Biochemist: The target is an HTH dtxR-type domain-containing protein from Bacillota, with this sequence: MRTRESEEMYLETILLLKKKKGNVRSVDVVEELGYAKSSVSRAVNLLIQKGYVNMDRNGDLTLTASGEEKASSVFERHYYITRALIKIGADAALAEANACRIEHVVSDDMFELIKKFAACD

The starting design is a 79-residue minibinder: PQAWLDKLVIEVFREAFKAKSEEEIREIKRRAEERIERFAREQGLSPEQERRLKEEFRALFPMTLRFAERQRRLLRGNQ

Folding the sequences together gives this model.
Amino acid sequence: MRTRESEEMYLETILLLKKKKGNVRSVDVVEELGYAKSSVSRAVNLLIQKGYVNMDRNGDLTLTASGEEKASSVFERHYYITRALIKIGADAALAEANACRIEHVVSDDMFELIKKFAACD
Amino acid sequence: PQAWLDKLVIEVFREAFKAKSEEEIREIKRRAEERIERFAREQGLSPEQERRLKEEFRALFPMTLRFAERQRRLLRGNQ
């Protein structure tokens, strides 16, 4: 099963490509990420099964409403994890670098705790 | 004020993600600071409280840009 990091990365990539080109196929995702074609195909199929991505008969990928919400949550995670790390004593550079390392892998339940901590005065 | 600033920063990311030029990025920053000024007036914040919000936003803005630029690098070519 693909990790949260992988799913969010693929959705984010599809969203960005749609903004640039309008029509996005799995081959565009392969070129953008540099992964094996079979790995990208399997990931896209899982995202379709989960209801995050639609593929039309021409292979054009679009994000569903839930897919767009999922993709945009990456920045929210990055922001609040960075703020939490600063709050425990990290300078901004250390916090941001480490937020990048953990933002895709922390569970939703743990993220909500991190967010609450970051927002607490 | 922190919760309001958090929401502003997330909105600024969405704007920066769409931006196609350095001019648009500068305008996004300017408008965000104007929103902080309006918020401070509407909430009756002291000049010190307003300055602190602006300083915090300015410290966070480069992170917002770095993340938006990371997203842009995922696009094929610099177009």

Structural biologist: Nothing here has been measured; the structures and all effects on binding are computed predictions.

Biochemist: If we change the binder's phenylalanine 17 to leucine, do we lose affinity?

Structural biologist: Yes, predicted affinity falls. The edit replaces an aromatic ring in helix 1 with a smaller hydrophobic group. Neither version can be placed reliably on the target, so contacts cannot explain the loss. The starting sequence remains our working design.

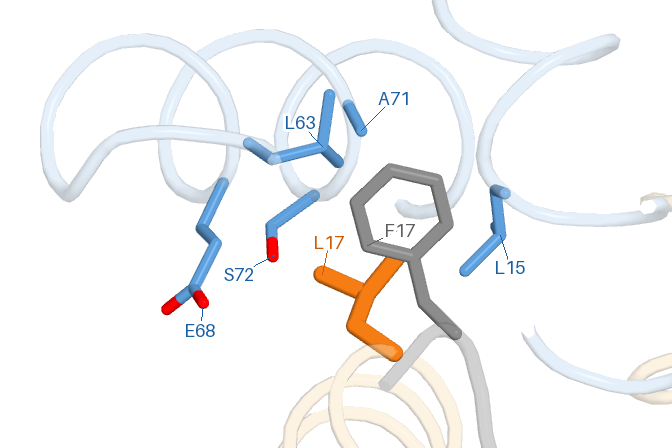
Phenylalanine 17 to leucine, with the old side chain in gray overlaid on the new pose, the new one in orange, and target residues including Leu15, Glu68 and Ser72 in blue. Throughout, dashed lines are the polar contacts of just the one model drawn; the text follows the consensus of the predictions, so the two can differ.

Biochemist: Does leucine 75 to isoleucine reduce binding to the target?

Structural biologist: No, modelled binding holds. The working design has no trustworthy pose for comparison, and in the mutant this helix 3 residue only grazes the target's Met9 and Tyr35. Moving a branch point probably matters little at so light a contact. We keep leucine.

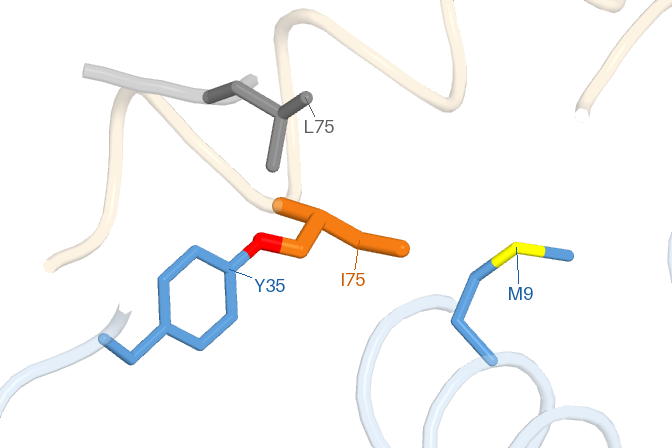
Leucine 75 to isoleucine, overlaid beside target Met9 and Tyr35.

Biochemist: Would isoleucine 10 to valine strengthen how the binder grips the target?

Structural biologist: No, predicted binding stays roughly where it was. This helix 1 side chain loses a carbon but remains branched and hydrophobic. The binder's placement is uncertain either way, and the edit is not adopted.

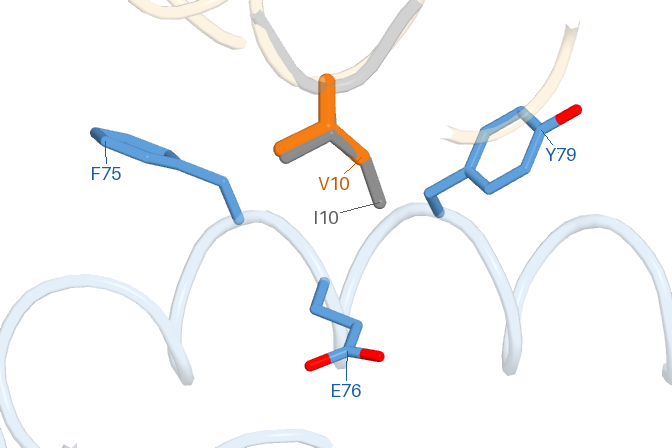
Isoleucine 10 to valine, overlaid near target Phe75, Glu76 and Tyr79.

Biochemist: What's aspartate 6 to leucine likely to do to binding?

Structural biologist: Likely diminish it, according to the prediction. Leucine gives up the charge and hydrogen bonding that aspartate offers in helix 1. That may be the cost, but neither version has a dependable pose to show it. Aspartate stays.

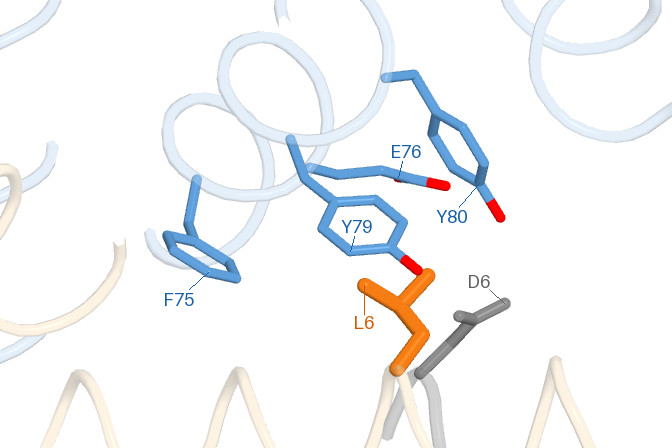
Aspartate 6 to leucine, overlaid near target Phe75, Glu76, Tyr79 and Tyr80.

Biochemist: If phenylalanine 13 were changed to valine, would binding suffer?

Structural biologist: No, it is expected to hold steady, and we keep phenylalanine. Helix 1 loses a large ring, but neither design settles convincingly on the target, so this says little about what the ring could do in a well-formed interface.

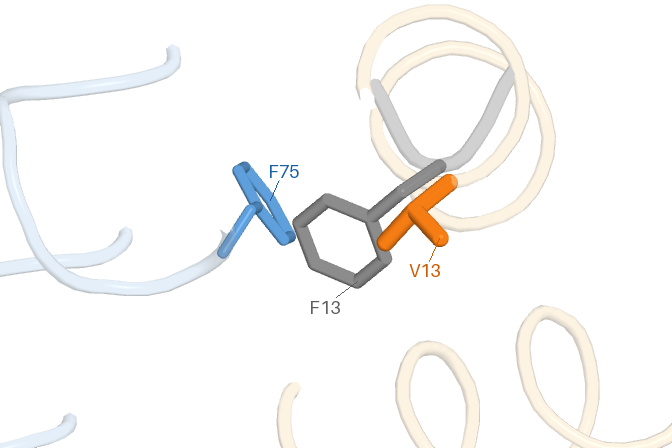
Phenylalanine 13 to valine, overlaid beside target Phe75.

Biochemist: If we change glutamine 71 to methionine, do we lose affinity?

Structural biologist: Yes, computed affinity drops, so glutamine stays. Methionine has a similar reach from helix 3 but lacks the amide. A polar group may be useful here, although both poses are too uncertain to identify a partner.

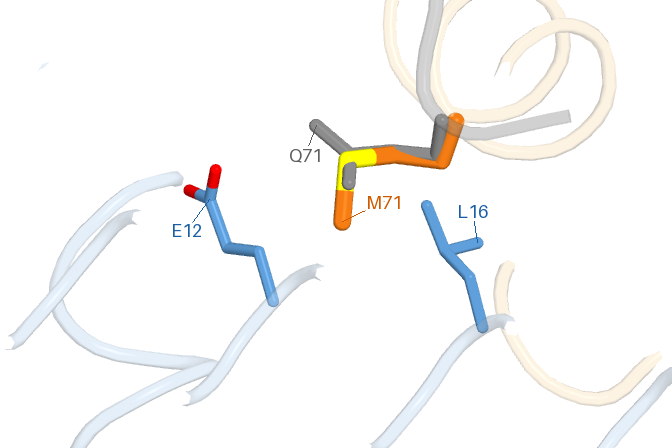
Glutamine 71 to methionine, with target Glu12 and Leu16.

Biochemist: Does arginine 70 to tyrosine reduce binding?

Structural biologist: No, binding holds in the prediction. The new ring, on helix 3, rests against the target's Cys100. With no reliable placement for the arginine version, I cannot say what is traded for that contact. The working design is unchanged.

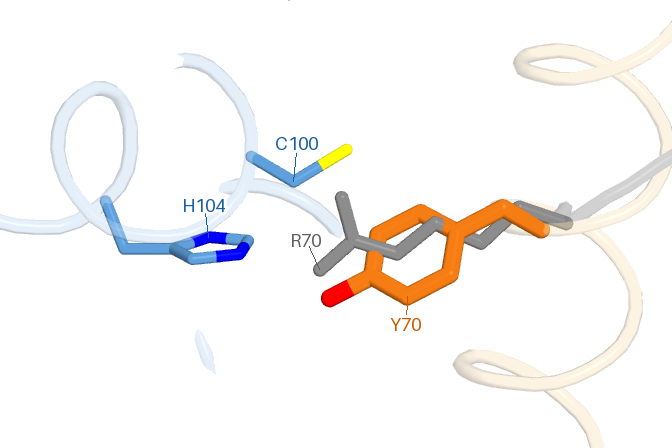
Arginine 70 to tyrosine, overlaid near target Cys100 and His104.

Biochemist: Would lysine 20 to glutamate strengthen the binder's grip?

Structural biologist: Yes, it greatly strengthens predicted binding. The binder now takes a well-defined position, with Glu20, in the loop after helix 1, lying against the target's Lys19. The target's Lys20 is also at the site, so a plausible reading is that reversing the charge replaces repulsion with attraction. This mutant becomes the working design.

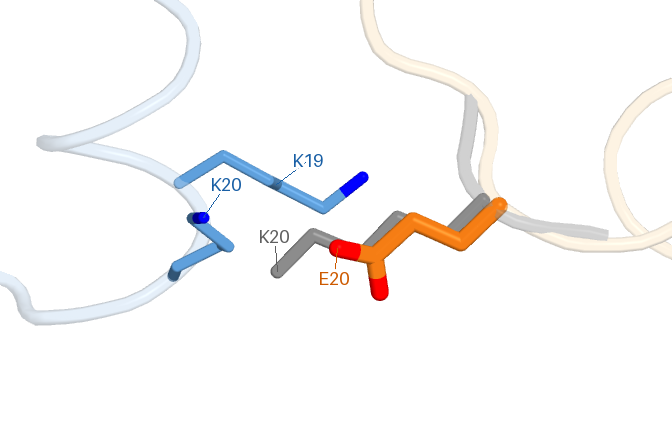
The binder's lysine 20 to glutamate, overlaid beside the target's Lys19 and Lys20.

Biochemist: What's phenylalanine 67 to glutamate likely to do to binding?

Structural biologist: Likely diminish it severely, as modelled. From helix 3, Phe67 nestles among the target's Val74, Phe75, His78 and Glu103, whereas the mutant has no clear binding position. Glutamate probably both removes hydrophobic packing and brings a negative charge toward the target's Glu103. We keep the ring.

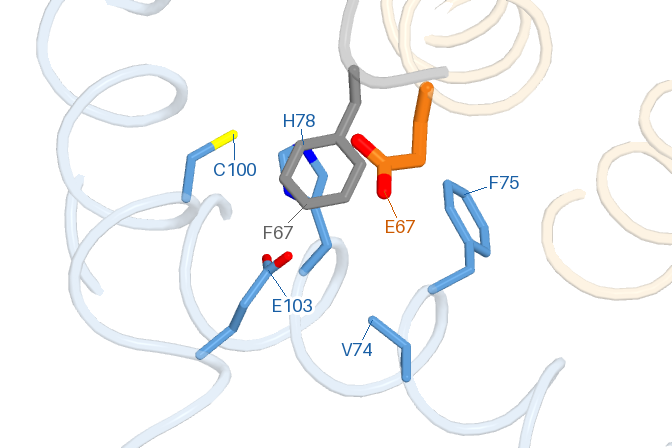
Phenylalanine 67 to glutamate, with target Val74, Phe75, His78 and Glu103.

Biochemist: If lysine 18 were changed to valine, would binding suffer?

Structural biologist: No, predicted binding would actually improve. Lys18, in helix 1, contacts the target's Leu15. Valine keeps that contact, adds the target's Leu16 and Lys19, and hydrogen-bonds to Lys19 through its backbone. A compact hydrophobic group seems to suit those leucines, and removing a positive charge near Lys19 may help too. Val18 joins Glu20 in the working design.

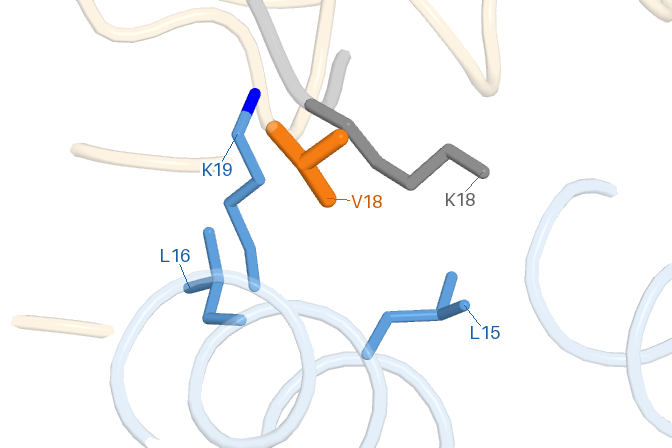
Lysine 18 to valine, with target Leu15, Leu16 and Lys19.

Biochemist: If we change aspartate 6 to tryptophan, do we lose affinity?

Structural biologist: Yes, modelled affinity falls steeply. Asp6 sits against the target's Tyr79 and Tyr80, hydrogen-bonds to Tyr79 and forms a salt bridge with Arg83. Tryptophan spreads across the target's Phe75, Glu76, Tyr79 and Tyr80 but makes neither polar link. The binder's Gln2 and Glu56 gain polar contacts with that arginine, yet these and the broader packing apparently cannot compensate. Aspartate stays.

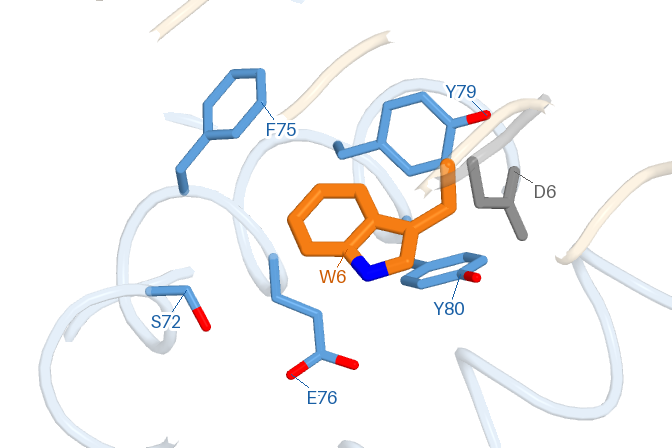
Aspartate 6 to tryptophan, overlaid near target Phe75, Glu76, Tyr79 and Tyr80.

Biochemist: Does arginine 14 to lysine reduce binding?

Structural biologist: Yes, it reduces computed binding. Arg14, in helix 1, lies against the target's Glu68 and Ser72 and hydrogen-bonds to the serine. Lysine still touches Ser72 but loses that bond and the Glu68 contact. Since the charge is the same, arginine's reach and hydrogen-bonding geometry probably make the difference. We retain it.

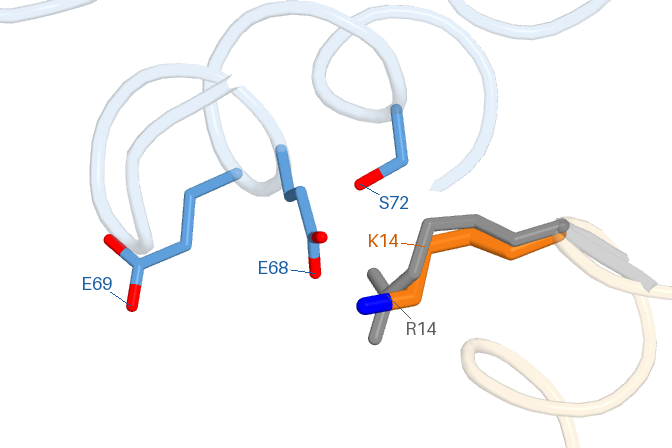
Arginine 14 to lysine, with target Glu68, Glu69 and Ser72.

Biochemist: Would aspartate 6 to threonine strengthen the grip?

Structural biologist: No, predicted binding stays about level. Threonine preserves the hydrogen bond to the target's Tyr79 and the packing against Tyr79 and Tyr80. It loses the salt bridge to the target's Arg83, which pairs with the binder's Glu56 instead. A charge at position 6 therefore looks dispensable, though we keep aspartate.

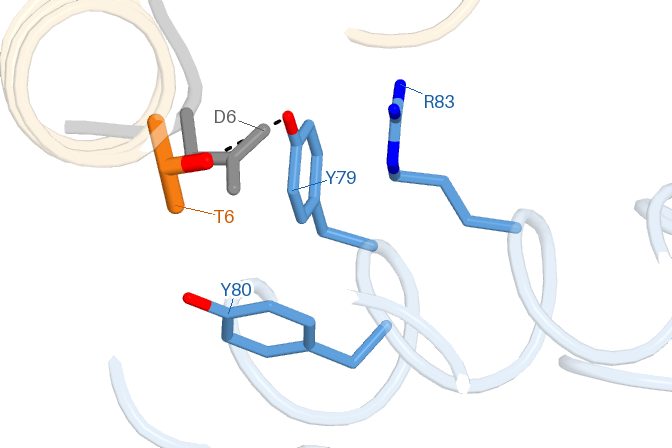
Aspartate 6 to threonine, with target Tyr79, Tyr80 and Arg83.

Biochemist: What's leucine 75 to arginine likely to do to binding?

Structural biologist: Likely nothing, by the prediction. Leu75 now rests against the target's Met9 and Glu12. Arginine keeps those contacts, reaches the target's Leu16 and forms a salt bridge with Glu12. The cost of ordering a flexible, charged side chain and stripping away its water may cancel the gain. Leucine remains.

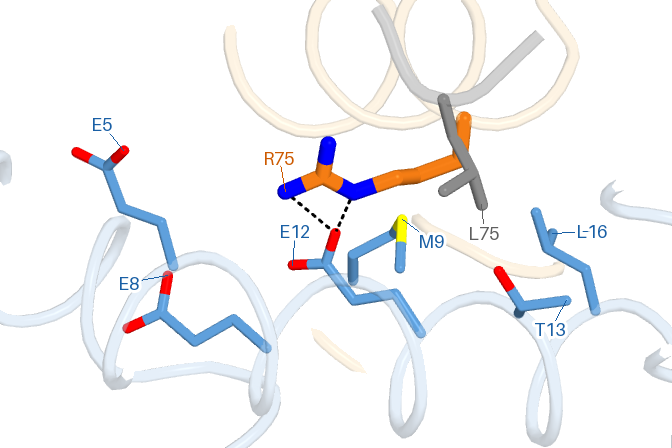
Leucine 75 to arginine, with target residues including Met9, Glu12 and Leu16.

Biochemist: If aspartate 6 were changed to isoleucine, would binding suffer?

Structural biologist: Yes, it is predicted to suffer badly, so aspartate stays. Isoleucine still touches the target's Tyr79 and Tyr80, but loses the hydrogen bond and the salt bridge. Compare threonine, which is similarly branched and causes the same contact changes elsewhere, yet keeps the hydrogen bond. That points to the bond with Tyr79 as the important feature, which also fits the leucine and tryptophan mutants.

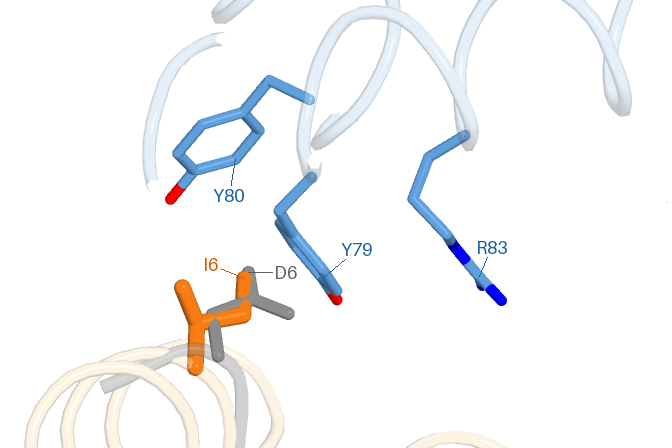
Aspartate 6 to isoleucine, with target Tyr79, Tyr80 and Arg83.

Biochemist: If we change phenylalanine 13 to arginine, do we lose affinity?

Structural biologist: Yes, expected affinity falls sharply. Phe13 leans on the target's Ser72 and Phe75, and with arginine the binder can no longer be placed reliably. Burying a charge there is probably costly. Valine, which is uncharged, makes little difference, though that comparison uses the poorly placed starting design. Arginine is not adopted.

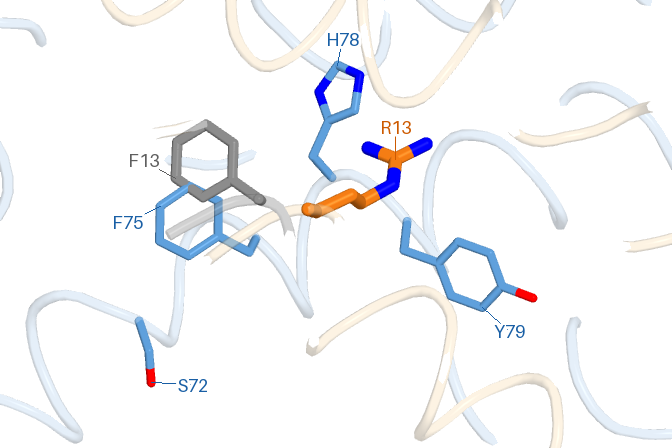
Phenylalanine 13 to arginine, with target Ser72, Phe75, His78 and Tyr79.

Biochemist: Does phenylalanine 13 to tyrosine reduce binding?

Structural biologist: No, it increases predicted binding. Tyrosine meets the same target residues, Ser72 and Phe75, so the contacts do not explain the gain. Its hydroxyl may suit a partly polar neighbourhood while the ring preserves the packing, but no new hydrogen bond is evident. Tyr13 enters the working design.

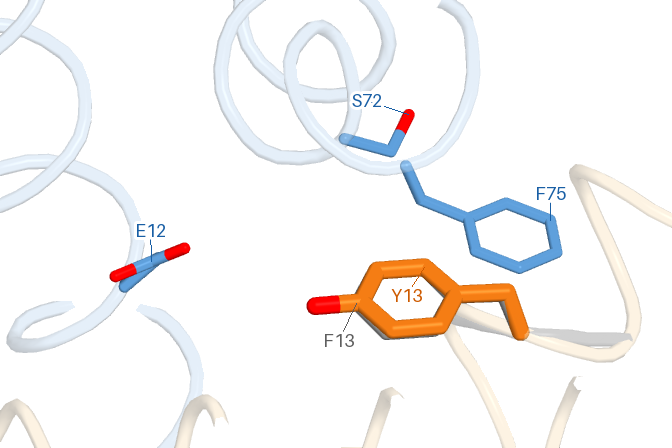
Phenylalanine 13 to tyrosine, with target Glu12, Ser72 and Phe75.

Biochemist: Where does that leave the working design?

Structural biologist: It is the best of the series, combining lysine 20 to glutamate, lysine 18 to valine and phenylalanine 13 to tyrosine. It is predicted to bind far better than the start, with a well-defined interface.

Its sequence is: PQAWLDKLVIEVYREAFVAESEEEIREIKRRAEERIERFAREQGLSPEQERRLKEEFRALFPMTLRFAERQRRLLRGNQ

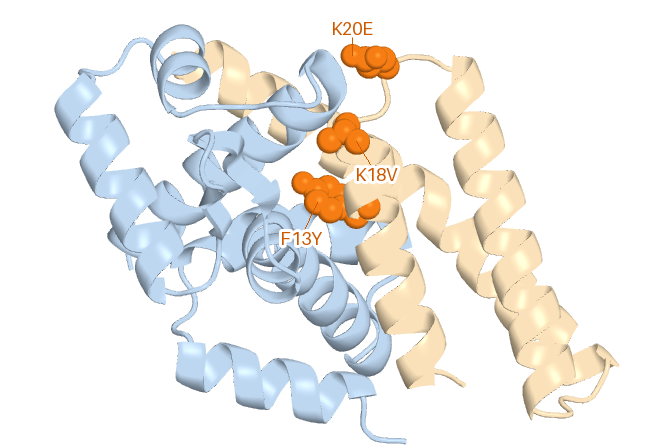
The whole final complex, with the target in pale blue, the binder in pale orange and the side chains that differ from the start as orange spheres.

Biochemist: What does this target want from a binder?

Structural biologist: The predictions favor an interface carried by binder helices 1 and 3, with aromatic rings around the target's Phe75. That means phenylalanine at binder position 67 and, preferably, tyrosine at 13. Avoid glutamate at 67 and arginine at 13, which bring charge to that largely hydrophobic patch.

Near the target's Leu15, Leu16 and Lys19, they favor a compact hydrophobic residue at binder position 18 and an acidic one at 20, rather than lysine at either. Position 6 appears to need a small side chain that hydrogen-bonds to the target's Tyr79: aspartate or threonine serves, while leucine, isoleucine and tryptophan do not. At 14, arginine is preferred to lysine, probably for its reach to the target's Glu68 and its bond to Ser72.

In the final model, binder Gln71 hydrogen-bonds to the target's Glu12, which may explain why methionine is disfavored there. Binder Arg66 and Arg70 pair with the target's Glu96 and Glu103, respectively, though the value of those bridges is not established, and binder position 75 tolerates some variety. Overall, the predictions favor keeping the aromatic packing and specific hydrogen bonds, and matching the local charge, over simply adding contact area.